Scientist: How does a small helical protein grip a patch of aromatic and aliphatic side chains with charges at its edges? The target is a WG repeat-containing protein from Chryseobacterium fistulae, possibly a single domain of it, and the binder has 75 residues.

The target sequence is MCKNEFKQQQYQAYIMNGFYGIINKSTFVNAYDYKQFQIYPQYQYLHIMEGDDVSNPMIVASQNDLFGVIDIHDNVIIPFEYEDIKRNFSWKLGKMFEVSKDGKSYFYIDSHNQAY

The starting binder is SDEAQLRILLPKYTVVANKLEKDEDNEELLAEITVILNQMVPIYKRVNSETQKKIVEEMRKVSQAVAAVFLHFAN

A model of the two together, with the target as the first chain:
Amino acid sequence: MCKNEFKQQQYQAYIMNGFYGIINKSTFVNAYDYKQFQIYPQYQYLHIMEGDDVSNPMIVASQNDLFGVIDIHDNVIIPFEYEDIKRNFSWKLGKMFEVSKDGKSYFYIDSHNQAY
Amino acid sequence: SDEAQLRILLPKYTVVANKLEKDEDNEELLAEITVILNQMVPIYKRVNSETQKKIVEEMRKVSQAVAAVFLHFAN
Repeated sequence: MCKNEFKQQQYQAYIMNGFYGIINKSTFVNAYDYKQFQIYPQYQYLHIMEGDDVSNPMIVASQNDLFGVIDIHDNVIIPFEYEDIKRNFSWKLGKMFEVSKDGKSYFYIDSHNQAY
Repeated sequence: SDEAQLRILLPKYTVVANKLEKDEDNEELLAEITVILNQMVPIYKRVNSETQKKIVEEMRKVSQAVAAVFLHFAN
């Protein structure tokens, strides 16, 4: 049961040398071949957003101690300008992120970085 | 009237949003709040700006997350 469910999933976070990248689960064989990576390990943190476009999901990422959002092609969707990006039920409800620029005050943004 | 509908919908929102804040993965509550929000959006768009501000303030008191989603749906 579980193996068949995982055959449909394409992407997974992968840690190498303390950094996160992204692999395609169906084609990944060897971590020493850099061409095997969908996104080469370079981020402090990655989380692939569930319930999104399976072929190009949004990915919460951090680099240089700041959080942003990228796509599966390593394009920046939301700039790395937040001290924190929290995942909560607002994502399931309306694809919203709860974010903070100072680690103290939190507010909500959409996938176009517009505040609400 | 829009005022009568708000008197019905805002208490429903309050009950469901409060429950959702305490049980965030509950799919029934997520579905219930979505129905309520979709009913509130057209009313929100029709009422004047003073009433719109009151609606948003009341919604935010209960759940900032759901209020943010509501505003996103309405805009």

Colleague: All the structures and binding changes here are computed, not measured. The target presents F89, K92 and L93 on a helix, Y108 on a strand, and G94, M96, D110 and Y116 in loops. The binder's L20, E21 and E24 meet F89, L30 and I33 meet L93, and E27 forms a salt bridge with K92. Its fourth helix lays A65, V66, A68, V69, L71 and H72 across the site from F89 to Y116. Each mutant is compared with its parent, the best design so far.

Scientist: With D25→T/A68→M, is the binder predicted to be stronger or weaker?

Colleague: Much weaker. In the parent, D25 only grazes the target's K92, while A68 sits against Y108. The mutant cannot be placed reliably, so its contacts are unknown. Methionine may not fit where alanine does, but the lost charge could also matter.

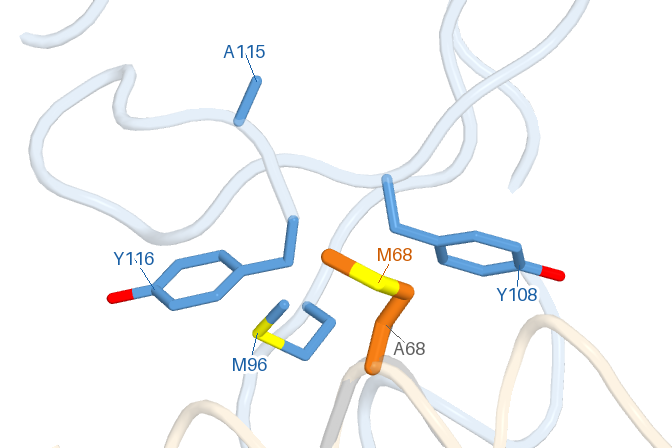
A68→M, laid onto the parent's pose near target M96, Y108 and Y116, with the old side chain gray, the new one orange and target residues blue. Only one of the repeated predictions is pictured each time, with dashes for its possible hydrogen bonds; only those that persist from model to model count as bonds in the text.

Scientist: After R60→A/Q64→E, is the binder expected to attach better?

Colleague: No, far less well, and its position becomes uncertain. R60 lightly touches the target's Y116, and Q64 skims Y106 and Y108. Both mutations make the binder more negative, which might be unfavorable here, but such faint contacts explain little.

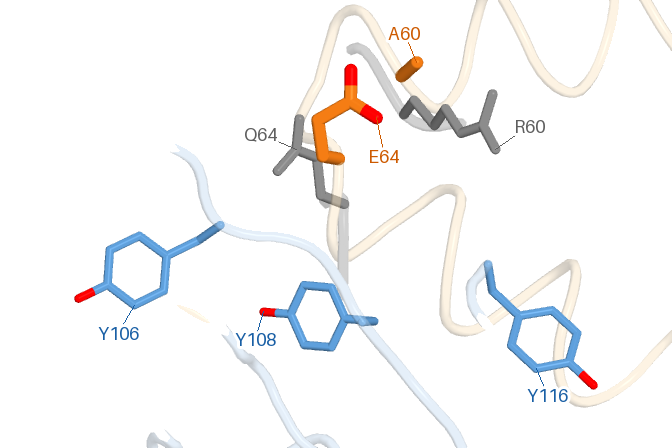
R60→A/Q64→E, laid onto the parent's pose near target Y106, Y108 and Y116.

Scientist: Does E24→H/A65→R look harmful or helpful to the complex?

Colleague: Very harmful in the prediction, which gives no dependable pose. E24 reaches the target's F89 from a loop, and A65 nestles against both F89 and Y108. A long, charged arginine would plausibly crowd those rings, though the histidine may share the blame.

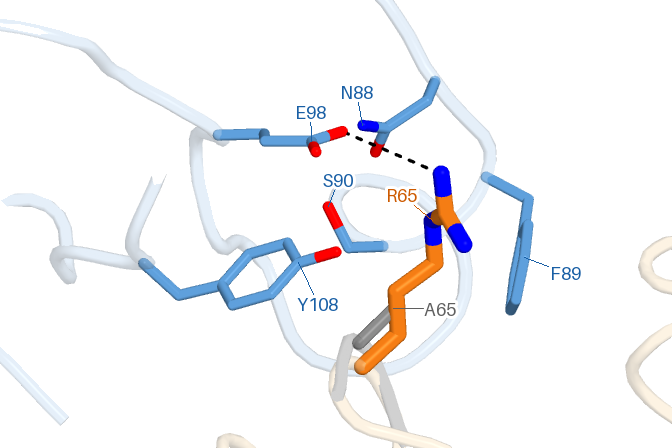
A65→R among target N88, F89, S90, E98 and Y108.

Scientist: Is V66→Y/F73→S a better predicted binder than the parent?

Colleague: No, a far poorer one, with no trustworthy placement. V66 lies against the target's F89 and L93, while F73 just brushes L93 and G94. Tyrosine may overfill the valine's space, and serine removes a large nonpolar group that could support the binder's own fold.

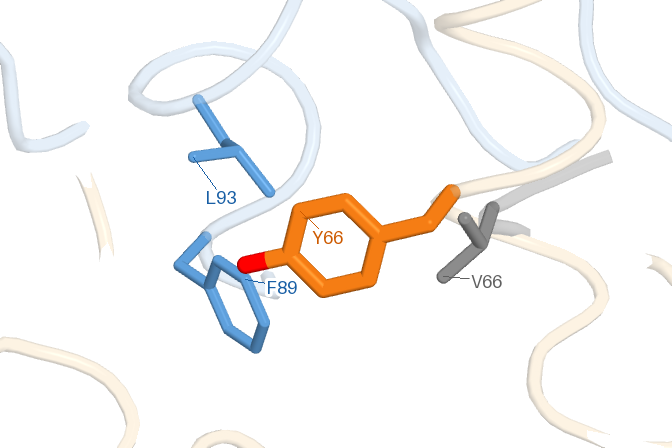
V66→Y beside target F89 and L93.

Scientist: Would A65→L/A68→F make the binder better?

Colleague: Probably not; its modelled binding is worse, and its pose is unresolved. Larger hydrophobic side chains can bury more surface, but only where there is room. These alanines already touch the target's Y108, so I infer that at least one replacement holds the helix too far away.

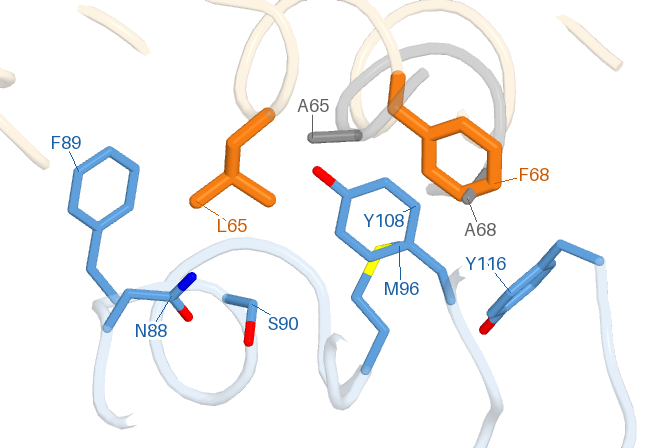
A65→L/A68→F near target F89, S90, M96 and Y108.

Scientist: Does E27→S/L30→I give a stronger or weaker binder in the model?

Colleague: Weaker, again without a reliable pose. Serine cannot supply E27's salt bridge to the target's K92. L30 contacts F89, K92 and L93, and isoleucine, which branches closer to the backbone, may fit them differently. The two effects cannot be separated.

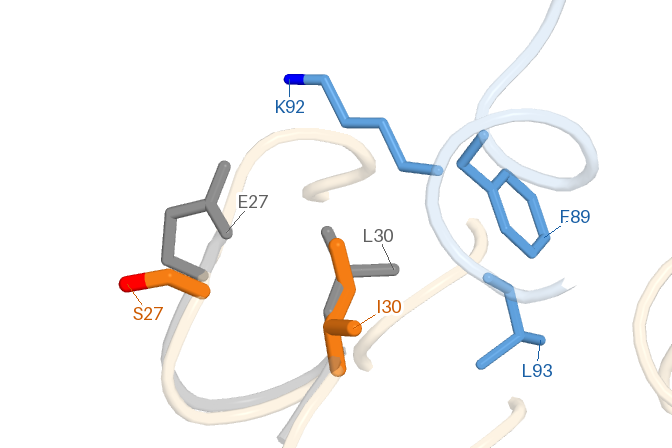
E27→S/L30→I facing target F89, K92 and L93.

Scientist: Should the binder attach better after Q64→R?

Colleague: No, it is predicted to attach about as before, so the parent stays. Glutamine skims the target's Y106 and Y108, and arginine skims only Y108. Arginine can stack on aromatic rings, but here it seems too peripheral to benefit.

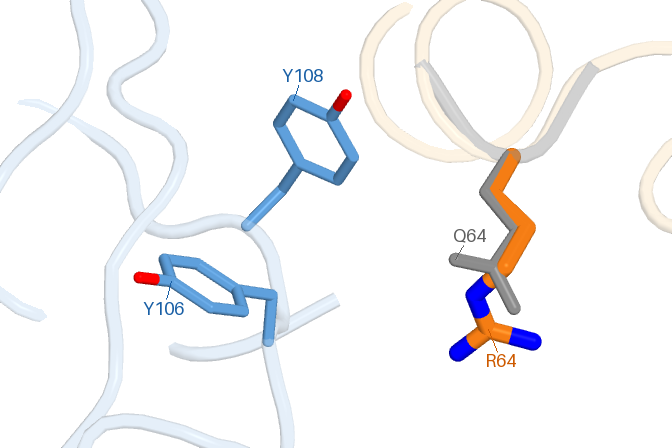
Q64→R near target Y106 and Y108.

Scientist: Is I8→A/Q64→R predicted to harm or help the complex?

Colleague: It helps greatly, and this mutant becomes the parent. The contacts don't explain why. Position 8, in the first helix, has no consistent contact with the target before or after, R64 only grazes Y106 and Y108, and E27's salt bridge to K92 disappears. Since Q64→R alone is neutral, I8→A seems to matter, by itself or together with the arginine, perhaps through how the binder's helices settle.

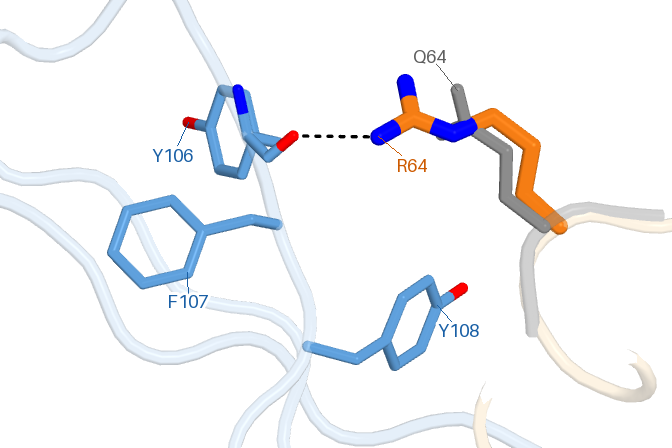
Q64→R beside target Y106, F107 and Y108.

Scientist: Is A65→Q/A68→S expected to outdo that parent?

Colleague: No, it is a much poorer predicted binder. Yet Q65 keeps the contacts with the target's F89 and Y108, reaches N88, and hydrogen-bonds to the backbone of S90, while S68 still meets Y108. Burying polar groups means stripping away their water, and that cost may exceed what the new contacts return.

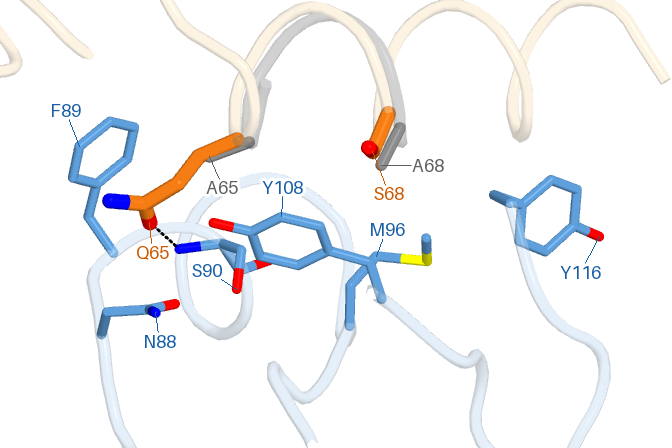
A65→Q/A68→S among target N88, F89, S90 and Y108.

Scientist: Would A68→D improve the binder?

Colleague: Probably not; the prediction is far worse, with no settled pose. This single mutation isolates position 68. It replaces a methyl group against the target's Y108 with a carboxylate, which is costly to bury and less favorable in a helix. A need for something small and nonpolar would also fit the mutants carrying methionine, phenylalanine or serine there.

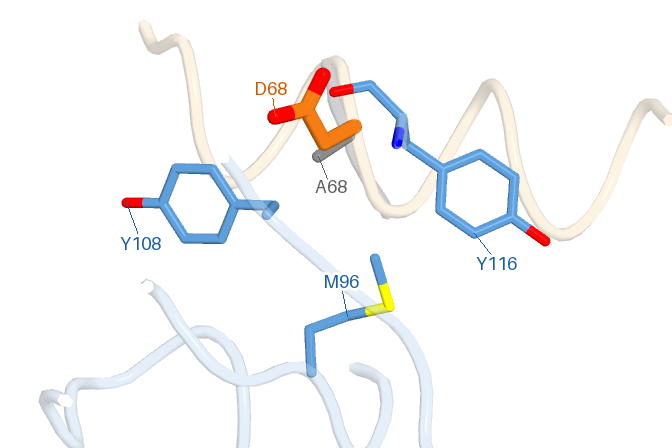
A68→D, laid onto the parent's pose near target M96, Y108 and Y116.

Scientist: Would you call E24→G a stronger or weaker binder?

Colleague: Stronger in the model, and it is carried forward. Glutamate rests against the target's F89, whereas glycine hardly reaches it, and the salt bridge from E27 to K92 returns. Glycine permits backbone angles that other residues resist, so the loop may relax and position the second helix better.

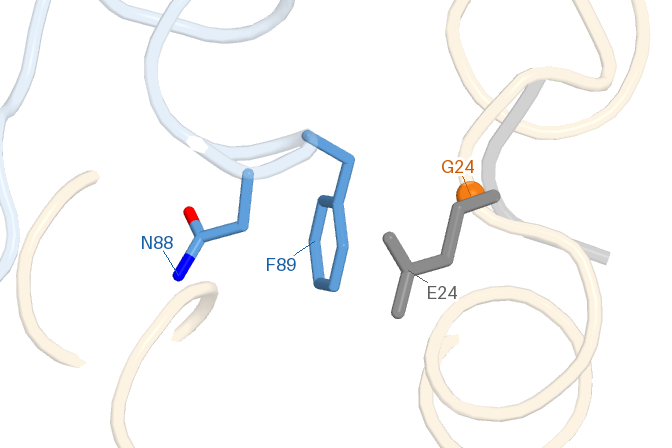
E24→G near target N88 and F89.

Scientist: After G24→M/E27→Q, is attachment predicted to improve?

Colleague: No, the binder attaches far less well. Methionine restores side-chain contact with the target's F89, but neutral Q27 gives up the salt bridge and only brushes K92. The lost charge, the lost glycine or both could be responsible.

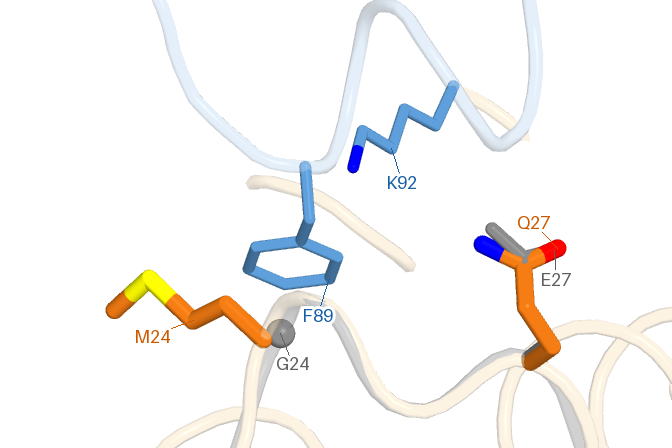
G24→M/E27→Q beside target F89 and K92.

Scientist: Is E21→V/G24→I harmful or helpful?

Colleague: Very harmful to predicted binding. I24 leans on the target's F89, but V21, in the first helix, loses most of the glutamate's contact with that ring. Both mutants that replace G24 gain contact there and still fare badly, consistent with a loop that prefers glycine, although each carries another mutation.

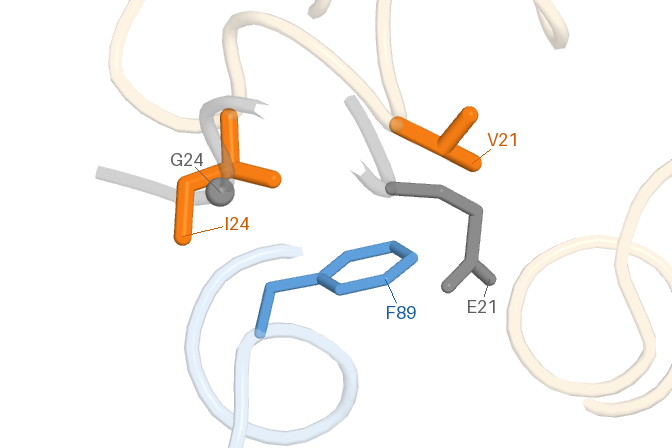
E21→V/G24→I around target F89.

Scientist: Is E27→D/N75→Q a better binder than the parent?

Colleague: Yes, it is predicted to be better, and it takes over as parent. The shorter D27 keeps the salt bridge to the target's K92, while one that D25 makes to that lysine in the parent is lost. At the binder's C-terminus, N75 hardly reaches Y116, but the longer Q75 lies against it and forms a hydrogen bond. That is a plausible source of the gain, though neither mutation appears alone.

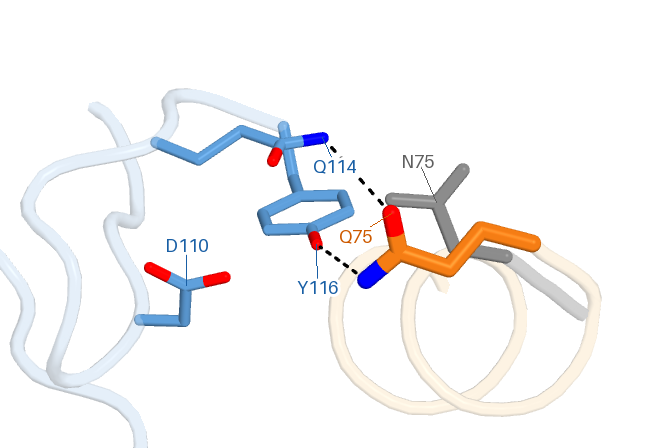
N75→Q near target D110, Q114 and Y116.

Scientist: Would L30→D/S63→G make the binder better?

Colleague: Probably not; it looks far worse in the model, which cannot place it with any certainty. L30 covers the target's K92 and L93. Aspartate might seem a partner for the lysine, but it removes nonpolar cover from L93. S63 only skims F89, though a glycine there could loosen the loop leading into the fourth helix.

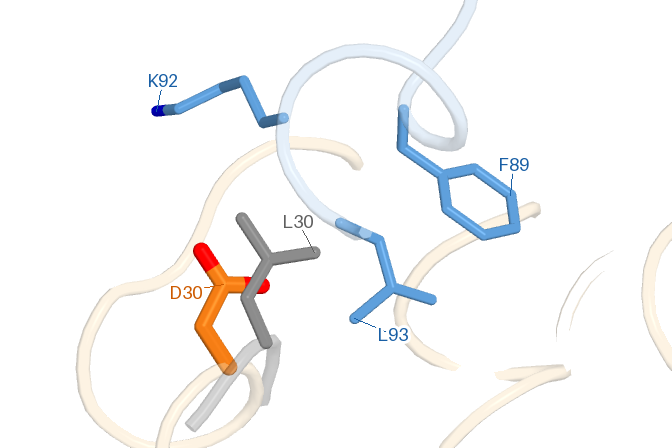
L30→D, laid onto the parent's pose near target F89, K92 and L93.

Scientist: With E21→K/H72→K, is predicted binding stronger or weaker?

Colleague: Neither; it is comparable, so the parent stays. K21 has no lasting contact with the target, whereas E21 meets F89. K72 keeps the histidine's contacts with D110 and Y116, loses M96, and trades a hydrogen bond with Y116 for one with the backbone of G94. Either both positions are tolerant or the effects cancel.

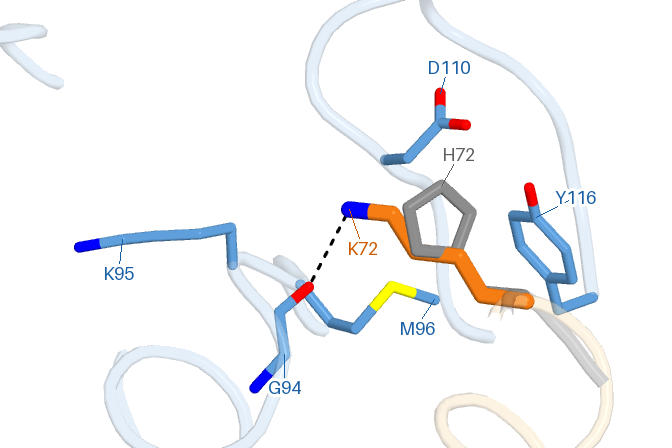
H72→K among target G94, M96, D110 and Y116.

Scientist: Which design comes out best overall?

Colleague: The one carrying I8→A/E24→G/E27→D/Q64→R/N75→Q. It is predicted to bind far better than the starting design, with a confidently modelled interface.

Its sequence is SDEAQLRALLPKYTVVANKLEKDGDNDELLAEITVILNQMVPIYKRVNSETQKKIVEEMRKVSRAVAAVFLHFAQ

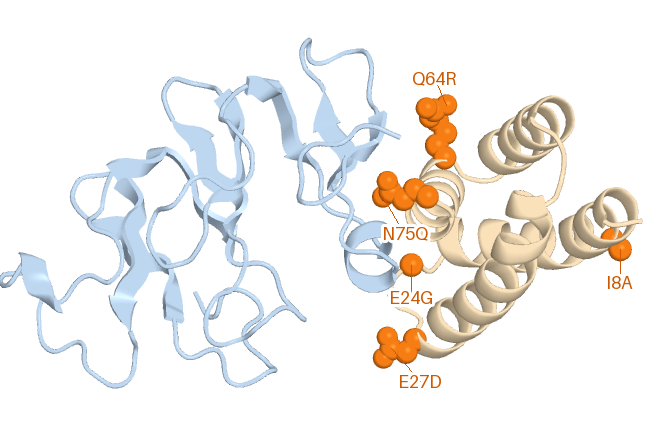
The whole final complex, with the target pale blue, the binder pale orange and the side chains that differ from the start as orange spheres.

Scientist: So what does this target want from a binder?

Colleague: The predictions favor a close-fitting nonpolar center. The binder's A65 and A68 lie against the target's Y108, and L20, L30, I33, A65, V66 and V69 between them cover F89 and L93. That suggests alanine at 65 and 68, with aliphatic side chains of the existing sizes around them. Among these positions, only 68 is varied alone, and 20, 33 and 69 are never varied.

At the edges, the favored design has an acid at 27 for the target's K92, and L71, H72 and Q75 around Y116, with the histidine and glutamine supplying hydrogen bonds. E21 meets F89, though lysines at 21 and 72 together are tolerated. The predictions also favor glycine in the loop at 24, and alanine at 8, away from the interface, in combination with R64.

They argue against bulk or polarity at 65 and 68, especially aspartate at 68. More tentatively, avoid an aromatic ring at 66, replacing L30, removing the charge at 27, pairing alanine at 60 with glutamate at 64, or filling position 24 with a large side chain just to add contact.